# Varying a nanobody against HisH

HisH is the glutaminase subunit of imidazole glycerol phosphate synthase, an enzyme of histidine biosynthesis.

Target sequence: MVKALIVDYAAGNLFSIIKAFKYIGIDPIVSNNPKDWEKADLLVFPGQGNFSQAMLNLRNEEKDAIFRELLRKKPFLGICLGMQILFEESEEAPGVPGFGLFKGKVKKIPVNKIPHLGWNEVDLKRESTFFKNIPNRSFFYFVHSYYVDTKEDIIYGFTEYGIAFPSFIVKDNIIGVQFHPEKSSDKGVKFLSNVLEEIQKC

Starting nanobody (VHH): QLQLVESGGGLVQAGGSLRLSCTASGSTGDMGWFRQGPGKEREFVAYIDSSGSITYYADSVKGRFTISRDNAKNTLYLQMNSLKSEDTAVYYCAALTWEDSNVYVWGKGTRVTVSS

Structure prediction before any mutation:
């Protein structure tokens, strides 16, 4: 059985992601203890809260070193904020560095109506087994005011909301999504199931 | 504007029991309990869905704590048995609203102190 661990960083909304995993038939582990993170088969970073608070909670001396090591080798799913913290910085939190795994920065969506709230399409530009049996341009739930601006060759899917922004990224062990699969009904559950299936194959 | 009020905290000896309550000013979606111990970050304790049929517990409290809800009274409960000194914390009720399921509404907390 895949051991999926939801990182409890004290500011994230855990309810939806717990509910989604239980619906799939998986009892996730919820922990803020880095020693538990090392034992998981999949780390899941839920996407609620703000950039500065998440970084504050993760960047203490012990957690920072462990988390950086885990990001290099352990399967990781970053949801919304969890995708954004992988980049160098955010306009949401000037002067607070992200983990900088990927080059790029998080910018405010340049439209009057923010947050981007509701159902929107994900337009896949590259094939991915994480979207197996999920039609292209399927609808997922979004709630965010900031987006990732990156030139890294990691973008598998885009979403339109005033601009085209990366909504699905993959690099080695890292999966990032700007949408909330835990709030995206059948398609979101299928996405999470596909992630778990791929982890089991390894 | 949804308000959550916790009650039932207090001083209890190790091995003892307490029942916490959280009364909401109106109907809520999913609810849960968090706690913050002295010098620690706030941590997840327990979750219950809107119907009351799905529950989930942090490993540190499994088998000792029971979450439940009475939707007719808009009230969430946490039955805490076999209390340990490490359960000493301020316990917070949290709820998602039907209007906005993306942001917790938080109570002000109730203090639980477990003495040896």
């Amino acid at each position: 059985m895949v051991k999926a661990l939801i990182v409890d960083y004290a500011a994230g909304n855990l309810f939806s992601i717990i509910k989604a995993f239980k619906y799939i038939g998986i009892d996730p582990i919820v922990s803020n203890n880095p020693k538990d993170w090392e034992k998981a088969d999949l780390l899941v970073f839920p996407g609620q809260g703000n950039f500065s608070q998440a970084m504050l909670n993760l960047r203490n001396e012990e957690k920072d070193a462990i988390f950086r090591e885990l990001l290099r080798k352990k399967p990781f799913l970053g949801i919304c904020l969890g995708m954004q913290i992988l980049f160098e910085e955010s306009e949401e939190a000037p002067g607070v560095p992200g983990f900088g795994l990927f080059k790029g920065k998080v910018k405010k969506i340049p439209v009057n109506k923010i947050p981007h709230l509701g159902w929107n399409e994900v337009d896949l530009k590259r094939e991915s087994t994480f979207f197996k049996n999920i039609p292209n341009r399927s609808f997922f739930y979004f709630v965010h005011s900031y987006y990732v601006d990156t030139k890294e060759d990691i973008i598998y899917g885009f979403t339109e909301y005033g601009i085209a922004f990366p909504s699905f990224i993959v690099k080695d062990n890292i999966i990032g999504v700007q949408f909330h699969p835990e709030k995206s009904s059948d398609k979101g559950v299928k996405f999470l199931s596909n992630v778990l299936e791929e982890i089991q194959k390894c | 504007q949804l308000q959550l009020v916790e009650s039932g905290g207090g001083l209890v000896q190790a091995g003892g029991s307490l029942r916490l309550s959280c009364t909401a000013s109106g109907s809520t979606g999913d609810m849960g309990w968090f706690r913050q111990g002295p010098g620690k970050e706030r941590e997840f304790v327990a979750y219950i869905d809107s119907s009351g049929s799905i529950t989930y517990y942090a490993d540190s409290v499994k088998g000792r704590f029971t979450i439940s809800r009475d939707n007719a009274k808009n009230t969430l409960y946490l039955q805490m048995n076999s209390l340990k000194s490490e359960d000493t914390a301020v316990y917070y009720c949290a709820a998602l609203t039907w209007e906005d399921s993306n942001v917790y509404v938080w109570g002000k907390g109730t203090r639980v102190t477990v003495s040896s």

The site on HisH centres on a hydrophobic helical patch of Leu14, Phe15 and Ile18, bordered by Lys19 and Lys22. It extends to Pro28 and Val30, and to a more polar region around Tyr141 and Lys183. Residues are numbered sequentially along each chain, not by an antibody scheme.

All structures and binding effects here are inferred by computation, not observed in experiments. Each mutant is made from, and compared with, the parent sequence, meaning the best design so far.

## Asp30Asn

With Asp30Asn, predicted binding is weaker, so the parent sequence stays. The binder's Asp30 rests against target Phe15 and forms a salt bridge with target Lys19. Asparagine has a similar shape but no charge, which suggests that the ion pair matters, although the mutant's placement is uncertain.

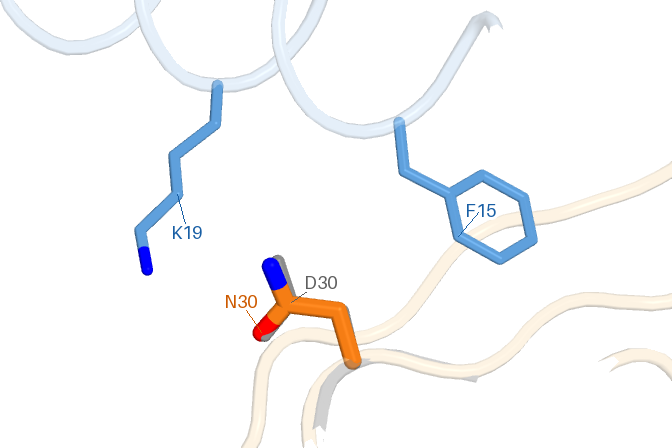
Asp30Asn overlaid on the parent pose near Phe15 and Lys19, with the old side chain gray, the new one orange and target residues blue. Each close-up shows one of several predicted models, with close polar atoms joined by dashes; the description keeps to bonds found in a majority of the models.

## Met31Leu and Tyr104Leu

Together, Met31Leu and Tyr104Leu are expected to hurt, and neither is kept. Met31 only grazes target Phe15, whereas Tyr104 lies against target Asn13 and Phe15 and hydrogen-bonds to the backbone of Gly12 and Leu14. Leucine lacks both ring and hydroxyl, a plausible cost, but the mutant has no reliable pose and neither change is tested alone.

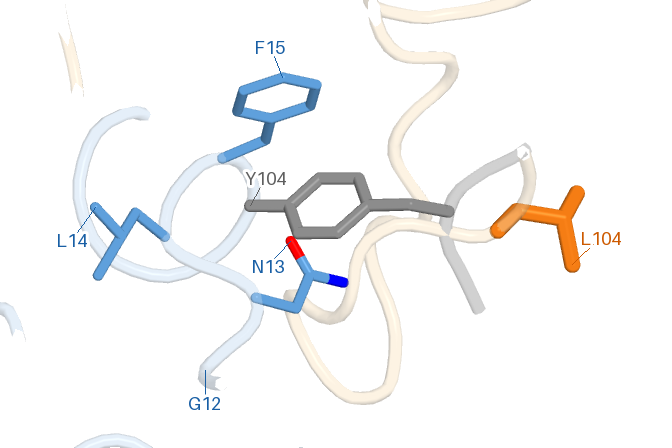
Tyr104Leu overlaid on the parent pose, with target Gly12, Asn13, Leu14 and Phe15.

## Ser101Tyr and Asn102Tyr

Combining Ser101Tyr with Asn102Tyr reduces predicted binding, so both are dropped. Ser101 makes a backbone hydrogen bond to target Lys183, while Asn102 hydrogen-bonds to target Tyr141 and Lys183 and touches Val143. Two large rings may crowd this polar region, though where they would sit is unclear.

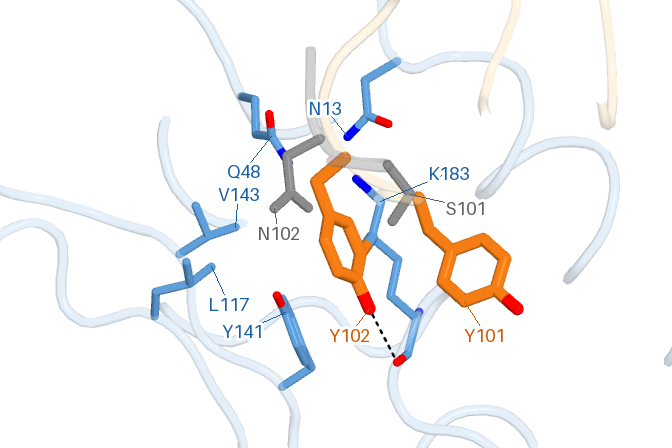
Ser101Tyr and Asn102Tyr among target residues including Tyr141, Val143 and Lys183.

## Tyr56Phe

With Tyr56Phe, predicted binding is much stronger, and this mutant becomes the parent sequence. Tyr56 contacts target Ile18, Lys22, Pro28 and Val30, and hydrogen-bonds to the backbone of the last two. Phe56 gives up those bonds and the Lys22 contact, keeps the other packing and adds target Asp27. A buried hydroxyl must shed its water, and on this largely nonpolar surface its hydrogen bonds may not repay that cost.

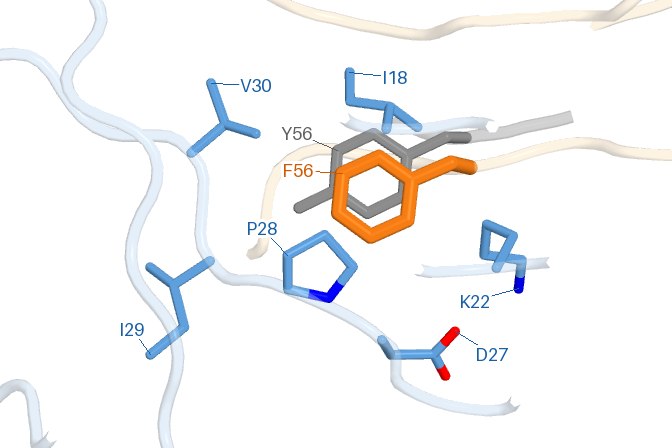
Tyr56Phe with target Ile18, Lys22 and Asp27 through Val30.

## Ile54Tyr

Ile54Tyr is expected to hurt considerably and is not kept. Ile54 leans on target Lys22, whose long side chain offers some nonpolar surface. Tyrosine finds no lasting contact, and the binder's Ala94 also loses touch with target Phe15. The larger ring may fit poorly enough to shift the interface.

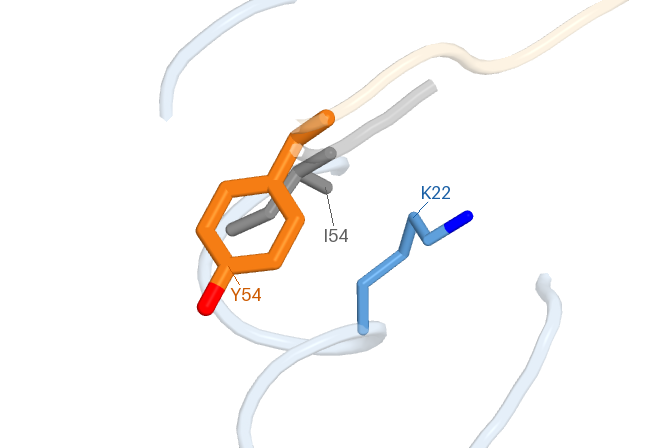
Ile54Tyr beside target Lys22.

## Phe56Tyr and Tyr104His

Predicted binding is much weaker with Phe56Tyr plus Tyr104His, and the parent sequence stands. The first change returns the less favored hydroxyl to the patch around target Ile18, Pro28 and Val30. The second shortens the side chain that reaches the backbone of target Gly12 and Leu14. Both could contribute, but the new contacts cannot be modelled reliably.

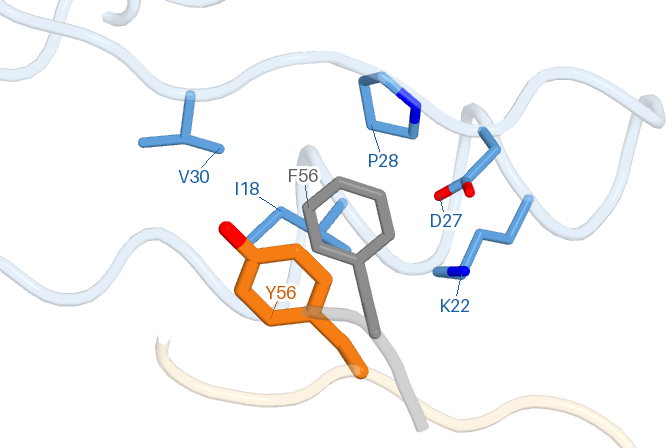
Phe56Tyr with target Ile18, Lys22, Asp27, Pro28 and Val30.

## Ser101Asp

Ser101Asp improves predicted binding and is carried forward. In the current parent sequence, Ser101 makes its backbone hydrogen bond to target Asn13. Asp101 keeps this and adds both a backbone hydrogen bond and a salt bridge to target Lys183. A short acidic side chain seems well placed to meet the lysine's positive charge.

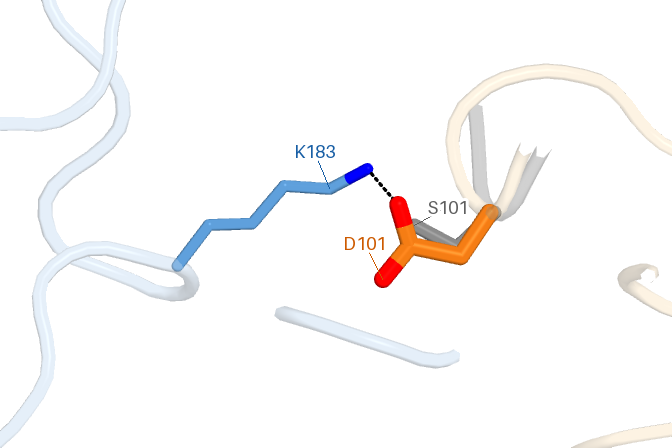
Ser101Asp beside target Lys183.

## Gly29Lys and Val103Arg

Gly29Lys and Val103Arg are together expected to help, and both join the parent sequence. Position 29 has no persistent target contact before or after. Val103 has none either, and Arg103 only brushes target Gln48. These contacts do not explain the gain, and neither change can be credited alone.

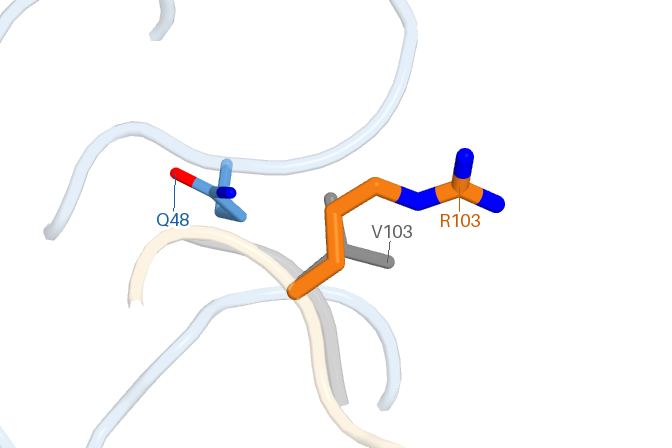
Val103Arg beside target Gln48.

## Ala94Arg

Predicted binding is greatly reduced by Ala94Arg, so alanine stays. Its methyl group sits against target Phe15, in the hydrophobic centre of the site. The mutant cannot be placed with confidence, but a long, charged arginine probably finds too little room and too little water there.

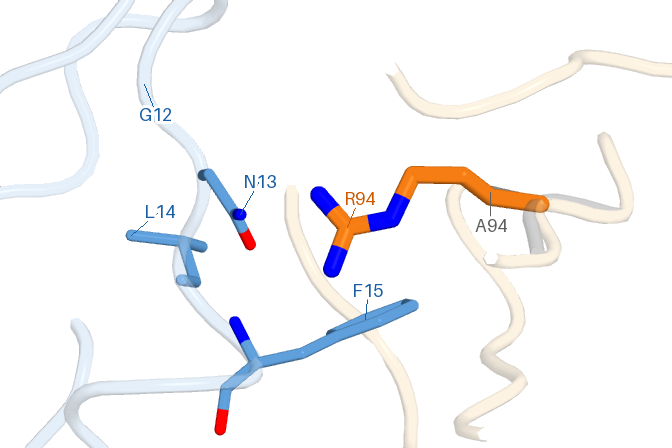
Ala94Arg overlaid on the parent pose, with target Gly12 through Phe15.

## Asp49Pro

Asp49Pro makes predicted binding much weaker and is set aside. Asp49 makes only glancing contact with target Lys19, and proline has no stable contact, while the binder's Leu96 gains one with target Asn13. These small shifts hardly account for the loss. Proline restricts the backbone and lacks an amide hydrogen, so it may distort the nanobody locally.

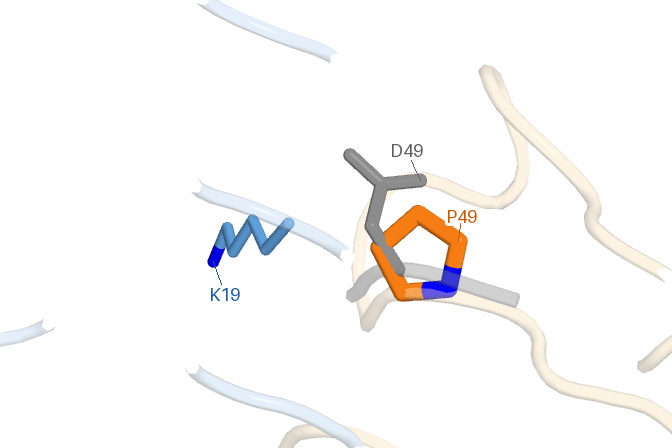
Asp49Pro beside target Lys19.

## Tyr47Val and Asn102Trp

Pairing Tyr47Val with Asn102Trp is expected to hurt badly, and both are discarded. Tyr47 covers target Phe15 and Ile18, which the smaller valine is unlikely to span. Asn102 hydrogen-bonds to target Tyr141 and Lys183 and now has a backbone bond to Gln48, a network that bulky tryptophan could disrupt. The mutant's pose is uncertain, and either change may be responsible.

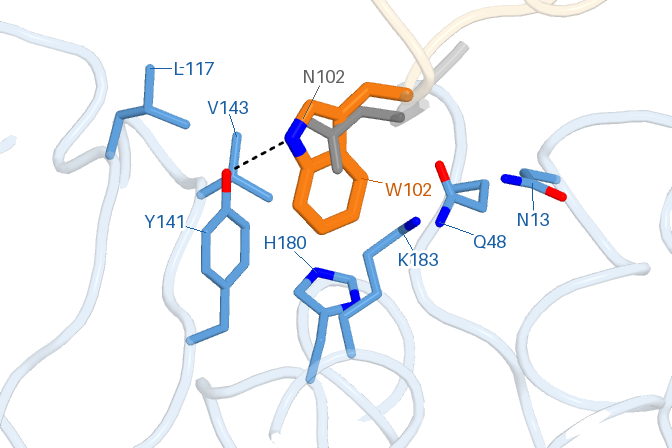
Asn102Trp among target residues including Gln48, Tyr141, Val143 and Lys183.

## Ile54Asp

With Ile54Asp, predicted binding is reduced, so isoleucine remains. Aspartate replaces the packing against target Lys22 with a salt bridge, and the binder's Thr55 gains a backbone hydrogen bond to the same lysine. As with Ile54Tyr, however, Ala94 loses its contact with target Phe15. Isoleucine may help seat the binder over the helix, which could be worth more than the new polar contacts.

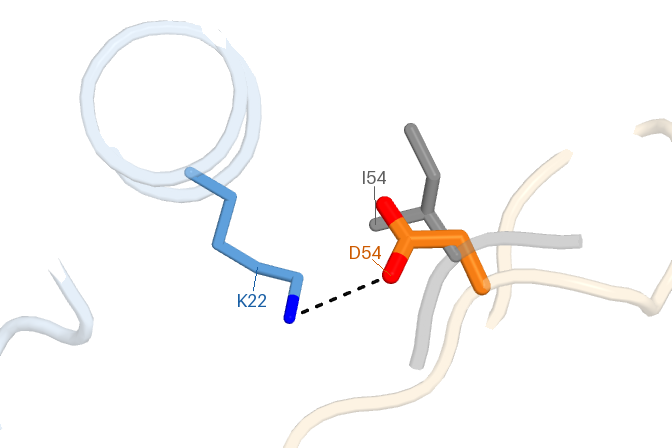
Ile54Asp beside target Lys22.

## Asp101Glu

Predicted binding is weaker for Asp101Glu, which is not adopted. Asp101 holds target Lys183 through a salt bridge and a backbone hydrogen bond, whereas Glu101 merely skims target Asn13 and Lys183. The charge is the same, so the extra methylene group likely carries the carboxylate out of position.

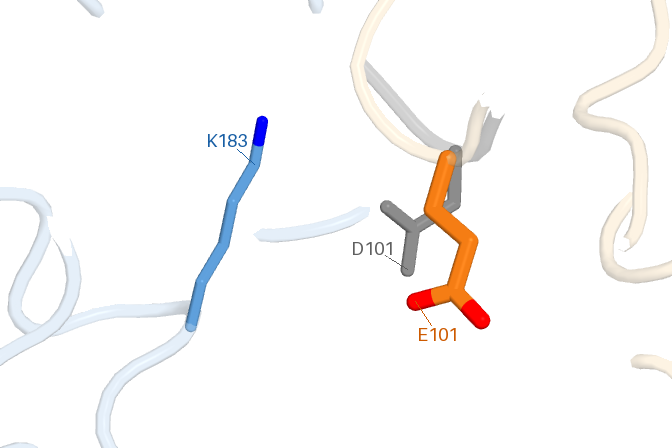
Asp101Glu beside target Lys183.

## Gly32Met

Gly32Met sharply reduces predicted binding, and glycine is retained. Gly32 has only marginal contact with target Phe15, but having no side chain may be what leaves room for that ring. Methionine would plausibly compete for the space, though no dependable pose confirms this.

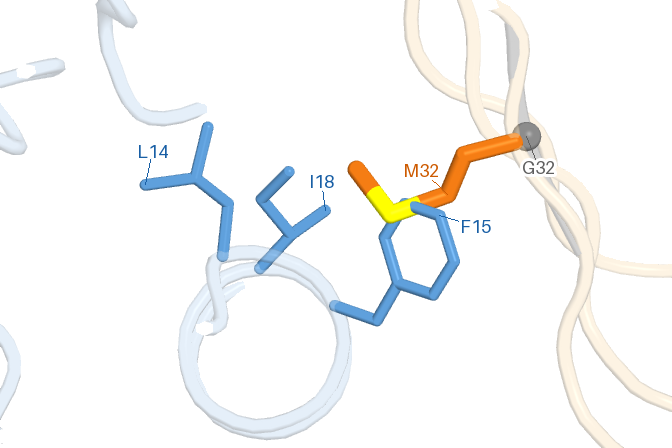
Gly32Met overlaid on the parent pose, with target Leu14, Phe15 and Ile18.

## Leu96Tyr and Asp101Leu

For Leu96Tyr with Asp101Leu, predicted binding is much weaker, and neither is kept. Leu96 sits against target Phe15, where tyrosine may be too large. Leucine at 101 cannot form aspartate's salt bridge with target Lys183. The mutant's contacts are uncertain, and the two effects cannot be separated.

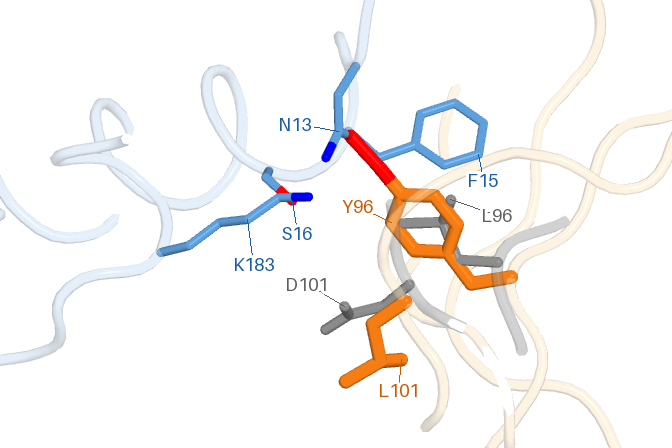
Leu96Tyr and Asp101Leu with target Asn13, Phe15, Ser16 and Lys183.

## Phe56Tyr and Trp98Phe

Phe56Tyr with Trp98Phe is expected to hurt, leaving the parent sequence in place. Tyr56 regains its hydrogen bonds to the backbone of target Pro28 and Val30 but loses contact with Asp27, and the binder's Thr55 adds a backbone bond to target Lys22. Neither residue at 98 engages the target consistently. The result agrees with the earlier preference for Phe56, although an indirect effect of Trp98Phe remains possible.

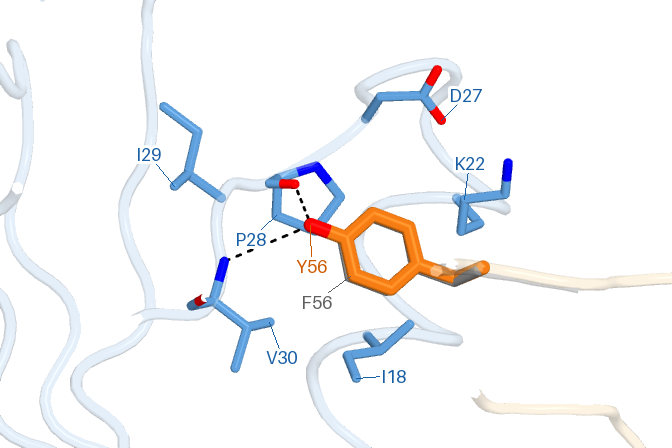
Phe56Tyr with target Ile18, Lys22 and Asp27 through Val30.

## Tyr56Phe, Ser101Asp, Gly29Lys and Val103Arg combined

The best design of the series carries these four changes. Its interface is modelled with confidence, and its predicted binding is much stronger than that of the starting nanobody.

Final sequence: QLQLVESGGGLVQAGGSLRLSCTASGSTKDMGWFRQGPGKEREFVAYIDSSGSITFYADSVKGRFTISRDNAKNTLYLQMNSLKSEDTAVYYCAALTWEDDNRYVWGKGTRVTVSS

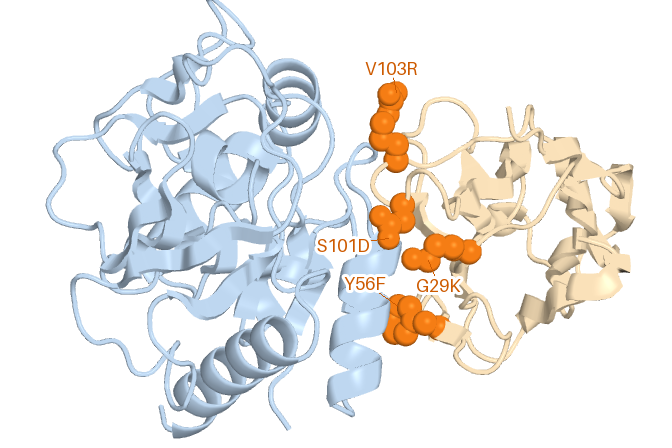
The whole final complex, with HisH pale blue, the nanobody pale orange and side chains that differ from the start as orange spheres.

## What HisH wants from a binder

The predictions favor a close nonpolar fit around target Leu14, Phe15 and Ile18. The binder's Phe34, Phe44, Tyr47, Leu96 and Tyr104 supply it, with Tyr104 also bonding to the target backbone and small residues at 32 and 94 apparently leaving room. Nearby, phenylalanine is preferred to tyrosine at binder position 56, and isoleucine to tyrosine or aspartate at 54.

Around this core, the predictions favor short polar side chains: Asp30 for target Lys19, Asp101 for target Lys183, and Asn102 for target Tyr141 and Lys183. The binder's Glu41 also pairs with target Lys63, though it is never varied. Lys29 and Arg103 are favored as a pair, for unclear reasons.

The models argue against bulk at binder positions 32 and 94, proline at 49, a neutral amide at 30 and a longer acid at 101. They also caution against judging a change by added hydrogen bonds or salt bridges, since at 54 and 56 the nonpolar side chain gives stronger predicted binding.